Nanobody mutations at the interface with a SIP domain-containing protein

Target, a SIP domain-containing protein from Alphaproteobacteria: MSEGDTCQFFGLRRSLDLTDLGAPIVLFGDETSFGLAAALRDSLQAGGALHLFETTDIAESRPVLDSIGLGEARLIARNADHTHLATAESELLRLGANGAQFVLTGKASSIQRVGRALKTAGVASSRIRAKAYWAPGKTGLD

Starting nanobody (VHH): QVQLQESGGGLVQPGGSLRLSCAASGTIFSYFRMGWYRQAPGKERELVASITSRDKTKYAESVEGRFTISRDNVKNTLYLQMNSLKPEDTAMYYCRDMYFSSWGQGTQVTVSS

The site has a largely nonpolar patch formed by target Pro24, Ile25, Ala49, Leu50, Leu95 and Ala100, where binder Tyr99 and Phe100 of CDR3 sit. CDR1 meets target Leu50, Arg74 and the helix carrying Glu91, Arg94, Leu95 and Asn98, while CDR2 faces a charged area around target Arg62, Asp66 and Glu72. Numbering is sequential along each chain.

All structures and binding effects described here are predicted by computation, and none is measured. Each trial modifies the best design so far, called the incumbent, and is compared with it.

Trial 1. S30G/Y99I leaves predicted binding about the same, and the starting design remains the incumbent. Binder Tyr99 lies against target Pro24, Ile25, Ala49 and Leu50 and hydrogen-bonds to the Ile25 backbone. Ile99 gives up that bond but contacts Pro24, Gly47 and Leu50, which suggests that the bond is dispensable. Binder position 30 makes no lasting contact as either serine or glycine.

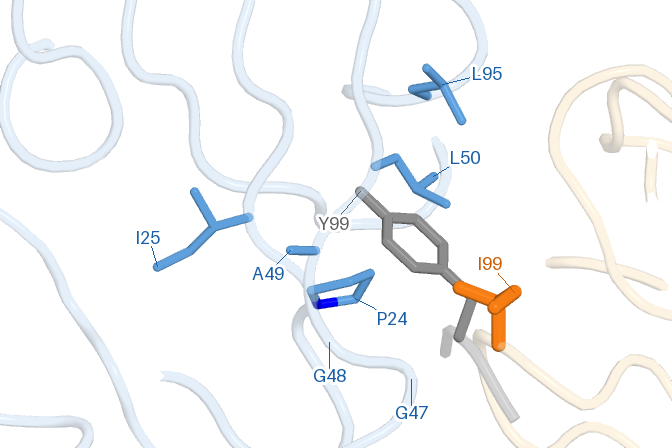
Y99I is shown with the old side chain in gray, the new one in orange, and target residues including Pro24, Ile25 and Leu50 in blue. Dashes in these pictures mark polar contacts in a single prediction; a bond that most other predictions lack is treated as absent in the text.

Trial 2. With Y99A, computed binding goes down sharply. The variant has no reliable bound structure, so its contacts cannot be assigned. Alanine leaves only a methyl group where the binder's ring covered target Pro24 and Leu50, and the likely cause is a loss of nonpolar packing.

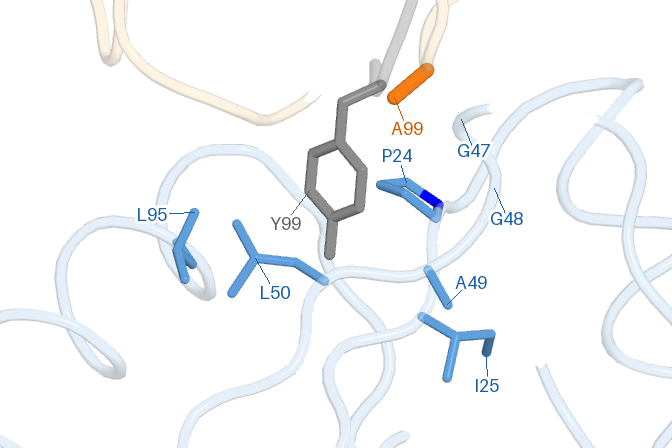
Y99A is overlaid on the incumbent's pose beside target Pro24, Ile25, Ala49 and Leu50.

Trial 3. The I28Y/T52N variant is predicted to bind more weakly. In the incumbent, Ile28 of CDR1 rests against target Arg94, and Thr52 of CDR2 hydrogen-bonds to target Glu72. A bulky ring could disturb the first contact and a differently shaped polar group the second, but the variant's placement is too uncertain to tell.

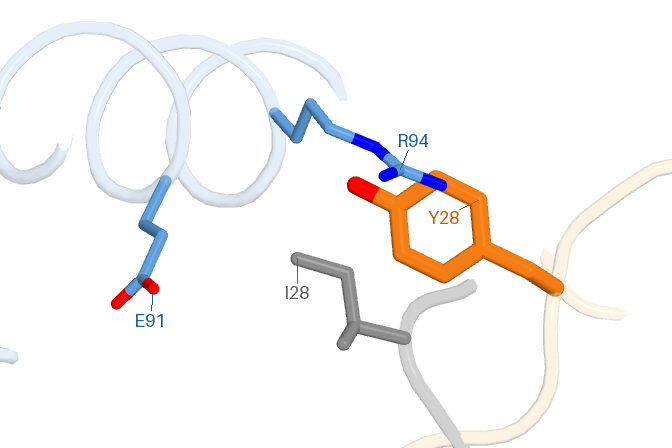
I28Y is overlaid on the incumbent's pose beside target Glu91 and Arg94.

Trial 4. Predicted binding is much weaker with I28N/Y31H/Y99L. Besides altering binder positions 28 and 99, this trial replaces Tyr31, which contacts target Leu50, Arg74 and Leu95 and hydrogen-bonds to Glu91. No dependable pose emerges. Asparagine and histidine plausibly leave CDR1 too little nonpolar surface, although their effects cannot be separated from that of Leu99.

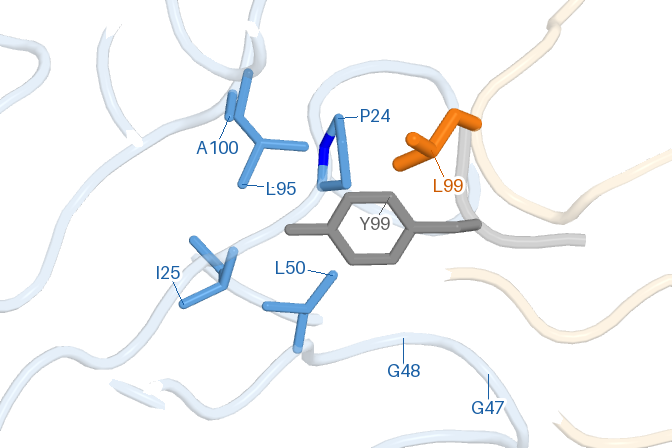
Y99L is overlaid on the incumbent's pose among target Pro24, Ile25, Leu50 and Leu95.

Trial 5. S30A/Y31N/F100I sends computed binding far down. Binder Ser30 has no stable contact to lose, whereas Phe100 sits among target Pro24, Leu95, Asn98 and Ala100. Removing its ring together with that of Tyr31 probably strips packing from around target Leu95, though the variant cannot be placed reliably.

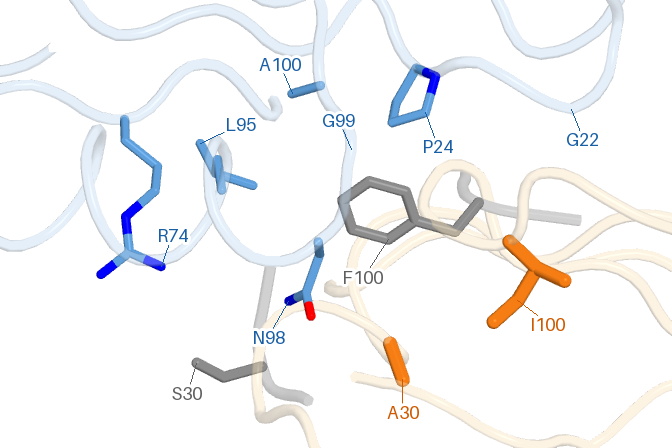
F100I and S30A appear with target residues including Pro24, Arg74, Leu95 and Asn98.

Trial 6. For S53H/Y99N, predicted binding is weaker. Binder Ser53 only grazes target Glu72, so the more evident loss is the Tyr99 ring, whose nonpolar surroundings should suit a small amide poorly. This remains an inference, since the mutations are paired and the new pose is uncertain.

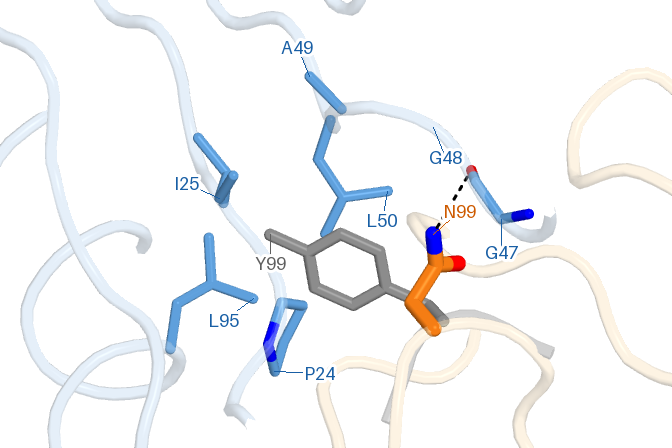
Y99N is shown near target Pro24, Ile25, Ala49 and Leu50.

Trial 7. The I28Q/Y99W variant is predicted to bind much more weakly. It yields no trustworthy bound structure. Tryptophan may be too large for the space that binder Tyr99 occupies by target Pro24 and Leu50, or glutamine may be a poor substitute for Ile28 against target Arg94.

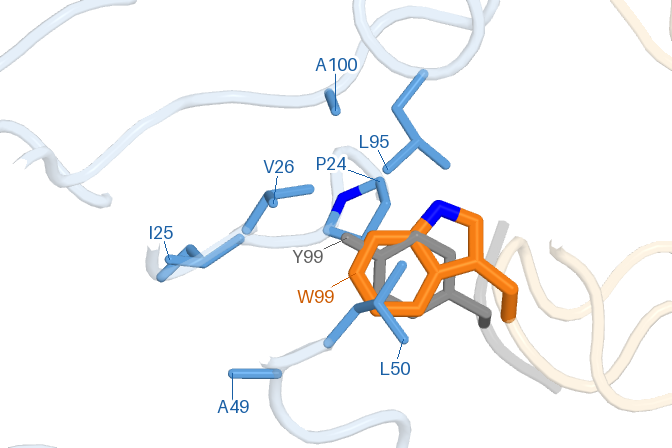
Y99W is shown with target Pro24, Ile25, Val26, Leu50 and Leu95.

Trial 8. Computed binding goes up with I28V/F32L, and this variant becomes the incumbent. Where binder Ile28 contacted only target Arg94, the shorter Val28 also meets Leu95 and Asn98. Binder Phe32 brushed target Leu50 and Leu95, and Leu32 has no lasting contact. Nearby, the hydrogen bond from binder Tyr31 moves from target Glu91 to Arg94. CDR1 may now fit the helix better, but either mutation could be responsible.

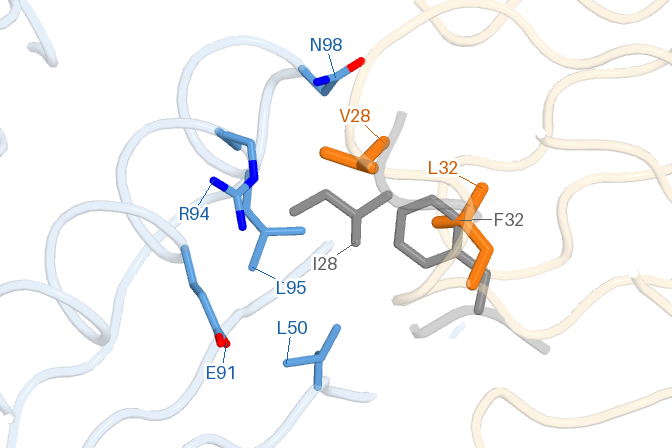
I28V and F32L appear with target Leu50, Glu91, Arg94, Leu95 and Asn98.

Trial 9. Y99F makes predicted binding stronger and is carried forward. Removing the hydroxyl ends the hydrogen bond to the target Ile25 backbone. The ring keeps its packing with Pro24, Ala49 and Leu50 and extends it to Ile25, Val26 and Gly48. This single mutation suggests that broader nonpolar contact is worth more here than the polar bond.

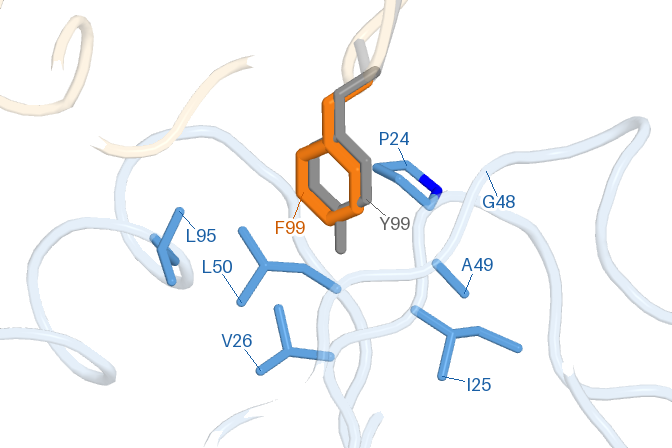
Y99F is shown among target Pro24, Ile25, Val26, Gly48, Ala49 and Leu50.

Trial 10. The Y31L/K56R variant is predicted to bind more tightly and takes over as incumbent. Binder Leu31 retains the tyrosine's packing against target Arg74, Glu91 and Leu95 without its hydrogen bond to Arg94, so an aliphatic side chain appears sufficient. In CDR2, Arg56 only skims target Glu72, as Lys56 did. The contacts do not explain the gain.

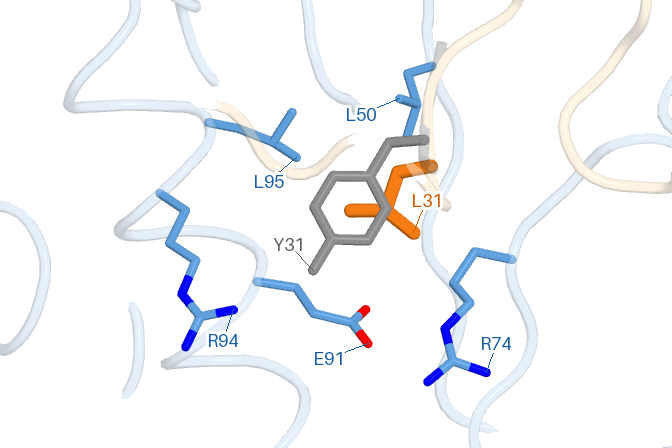
Y31L is shown beside target Leu50, Arg74, Glu91, Arg94 and Leu95.

Trial 11. With L32I/F99R, computed binding goes down steeply. Binder Leu32 has no regular partner, while Phe99 is closely surrounded by nonpolar target residues. The cost of putting a charged group there is the likelier explanation, although no reliable pose is available to check it.

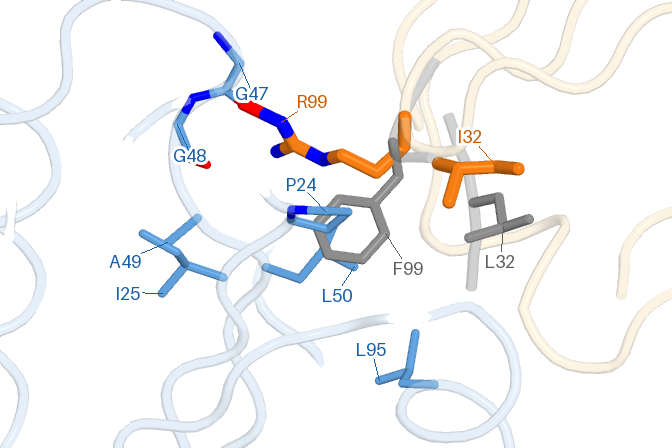
F99R and L32I appear with target Pro24, Ile25, Leu50 and Leu95.

Trial 12. G26Y/S53Q/F100M gives weaker predicted binding. The backbone of binder Gly26 hydrogen-bonds to target Asn98, which Tyr26 scarcely contacts. Met100 keeps the phenylalanine's contacts with target Pro24, Leu95 and Asn98 but loses Ala100. These losses apparently outweigh a new bond from the binder Gln53 backbone to target Glu72 and a salt bridge from binder Arg54 to target Asp66.

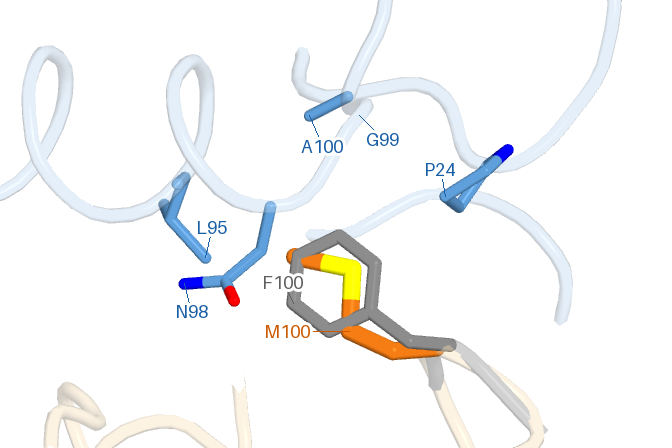
F100M is shown among target Pro24, Leu95, Asn98, Gly99 and Ala100.

Trial 13. Predicted binding is stronger with R33N/D55G/M98E, and all three mutations are kept. These binder positions, one in each CDR, make no stable target contact before or after. Even Arg33, which paired with target Glu72 in the starting design, no longer does so by this stage. An indirect effect on loop shape or charge is possible, but direct contacts offer no explanation.

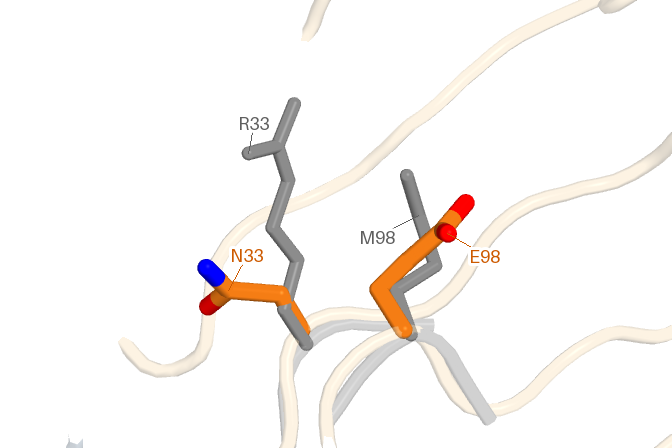
M98E and R33N are shown with no target residue close enough to draw.

Trial 14. The V28D/R54N/F100Y variant is predicted to bind far more weakly. Binder Asp28 forms a salt bridge with target Arg94 but loses the valine's packing against Glu91 and Leu95. Binder Arg54, despite its like charge, lies against target Arg62 and hydrogen-bonds to Gly71 and Glu72, whereas Asn54 makes only glancing contact. Tyr100 bonds to the target Leu95 backbone but no longer packs with Leu95 or Ala100. The new polar bonds seem not to repay these losses.

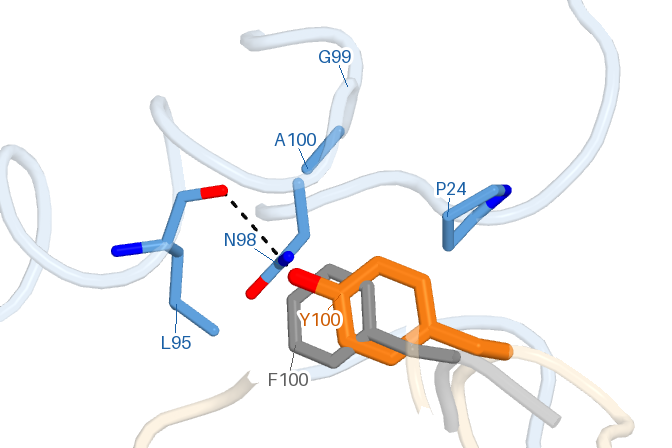
F100Y is shown with target Pro24, Leu95, Asn98, Gly99 and Ala100.

Trial 15. S53L/F100D brings computed binding down by a large margin. Binder Leu53 cannot reproduce the serine's hydrogen bonding to target Glu72 and instead meets Arg74, while Asp100 only brushes target Arg94 and Asn98. The nanobody adopts a different pose, consistent with the loss of a polar anchor and with a carboxylate being ill suited to the patch that held Phe100.

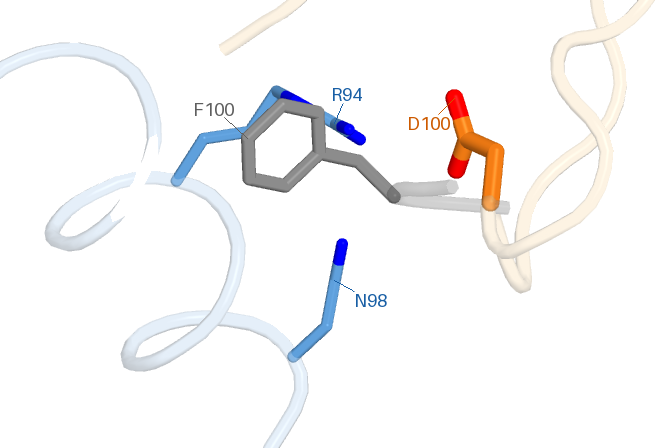
F100D is shown near target Arg94 and Asn98, with the old binder overlaid on the new pose.

Trial 16. With G26K/T52P, predicted binding is weaker. Binder Pro52 still touches target Glu72 but lacks the threonine's hydroxyl and loses the hydrogen bond. Lys26 loses the glycine's backbone bond to target Asn98, and the neighboring bond from binder Thr27 also disappears. New CDR1 contacts, including a bond from Ser30 to target Arg94, evidently do not compensate.

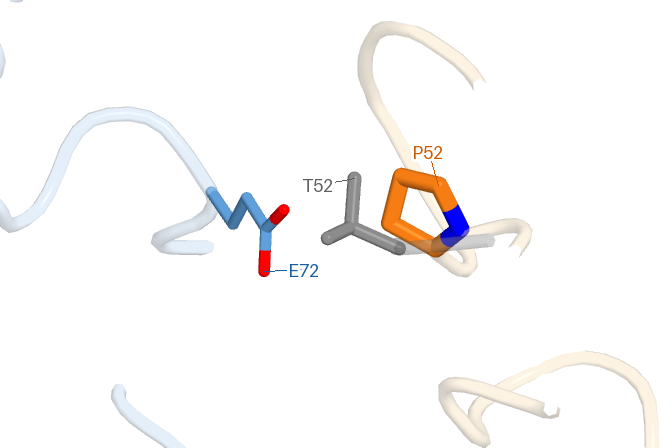
T52P is shown beside target Glu72.

Trial 17. Computed binding goes down with T27L/R56Y. In the incumbent, binder Thr27 hydrogen-bonds to target Asn98, and Arg56 now forms a salt bridge with target Glu72. Leu27 and Tyr56 hardly reach these partners, so the loss of either polar interaction, or both, may account for the result.

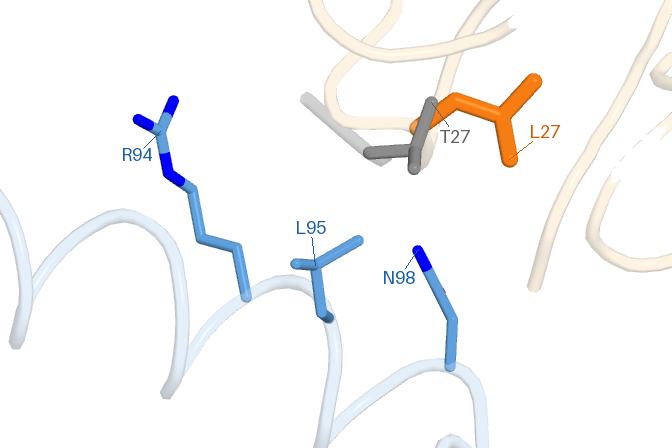
T27L is shown near target Arg94, Leu95 and Asn98.

Trial 18. The T27V/R56K variant is predicted to bind more weakly. Binder Val27 resembles threonine in shape but has no hydroxyl, and the bond to target Asn98 gives way to a backbone bond to Arg94. Lys56 keeps the positive charge but not the salt bridge to target Glu72. Binder Val28 also loses its packing against target Glu91 and Leu95, suggesting that even conservative changes can shift the fit.

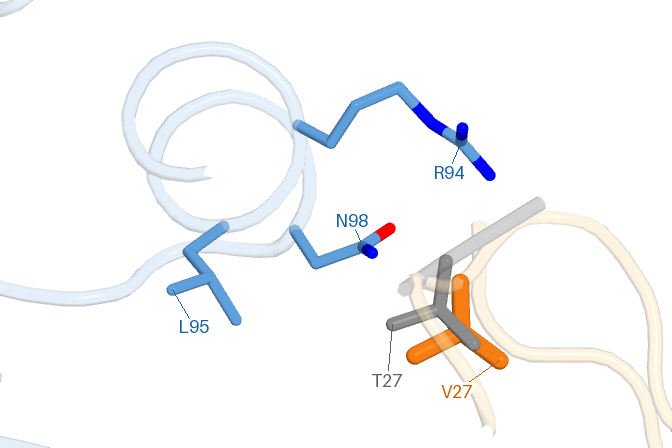
T27V appears with target Arg94, Leu95 and Asn98.

The best design overall is the incumbent from trial 13. It carries I28V/Y31L/F32L/R33N/D55G/K56R/M98E/Y99F and is predicted to bind much more tightly than the starting nanobody, with a confidently modelled interface.

Final sequence: QVQLQESGGGLVQPGGSLRLSCAASGTVFSLLNMGWYRQAPGKERELVASITSRGRTKYAESVEGRFTISRDNVKNTLYLQMNSLKPEDTAMYYCRDEFFSSWGQGTQVTVSS

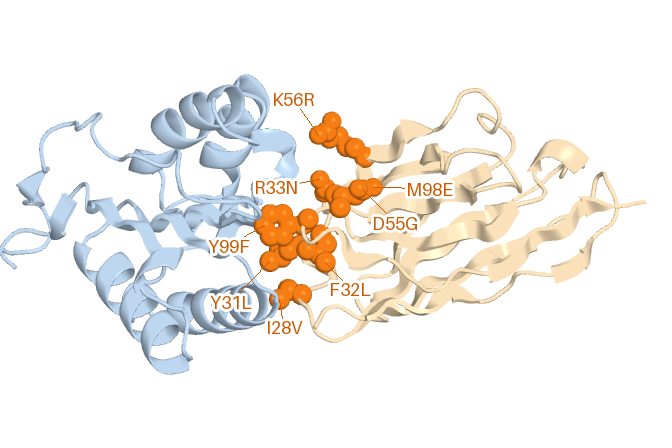
The final complex is shown with the target in pale blue, the binder in pale orange, and side chains that differ from the start as orange spheres.

The predictions favor a binder that covers the target's nonpolar patch with phenylalanines at positions 99 and 100. Phe99 lies against target Pro24, Ile25, Val26, Ala49 and Leu50, and Phe100 against Pro24, Leu95, Asn98 and Ala100. In CDR1 they favor modest aliphatic side chains, with Val28 along target Glu91, Arg94 and Leu95, and Leu31 against Leu50, Arg74 and Glu91.

Around this core, the predictions favor polar contacts with target Asn98, supplied by the binder's Gly26 backbone and Thr27, and with target Glu72, supplied by the small hydroxyl-bearing Thr52 and Ser53 and the charged Arg56. Binder Arg54 adds packing and a bond to the target Gly71 backbone.

The changes to avoid, on these predictions, are very small or strongly polar residues at binder position 99, charge at 28 or 100, large residues at 26, and loss of the hydroxyls at 27, 52 and 53. Trading nonpolar packing for an extra polar bond is also disfavored. Only position 99 is tested by single mutations, so the other preferences rest on combined changes and are less certain.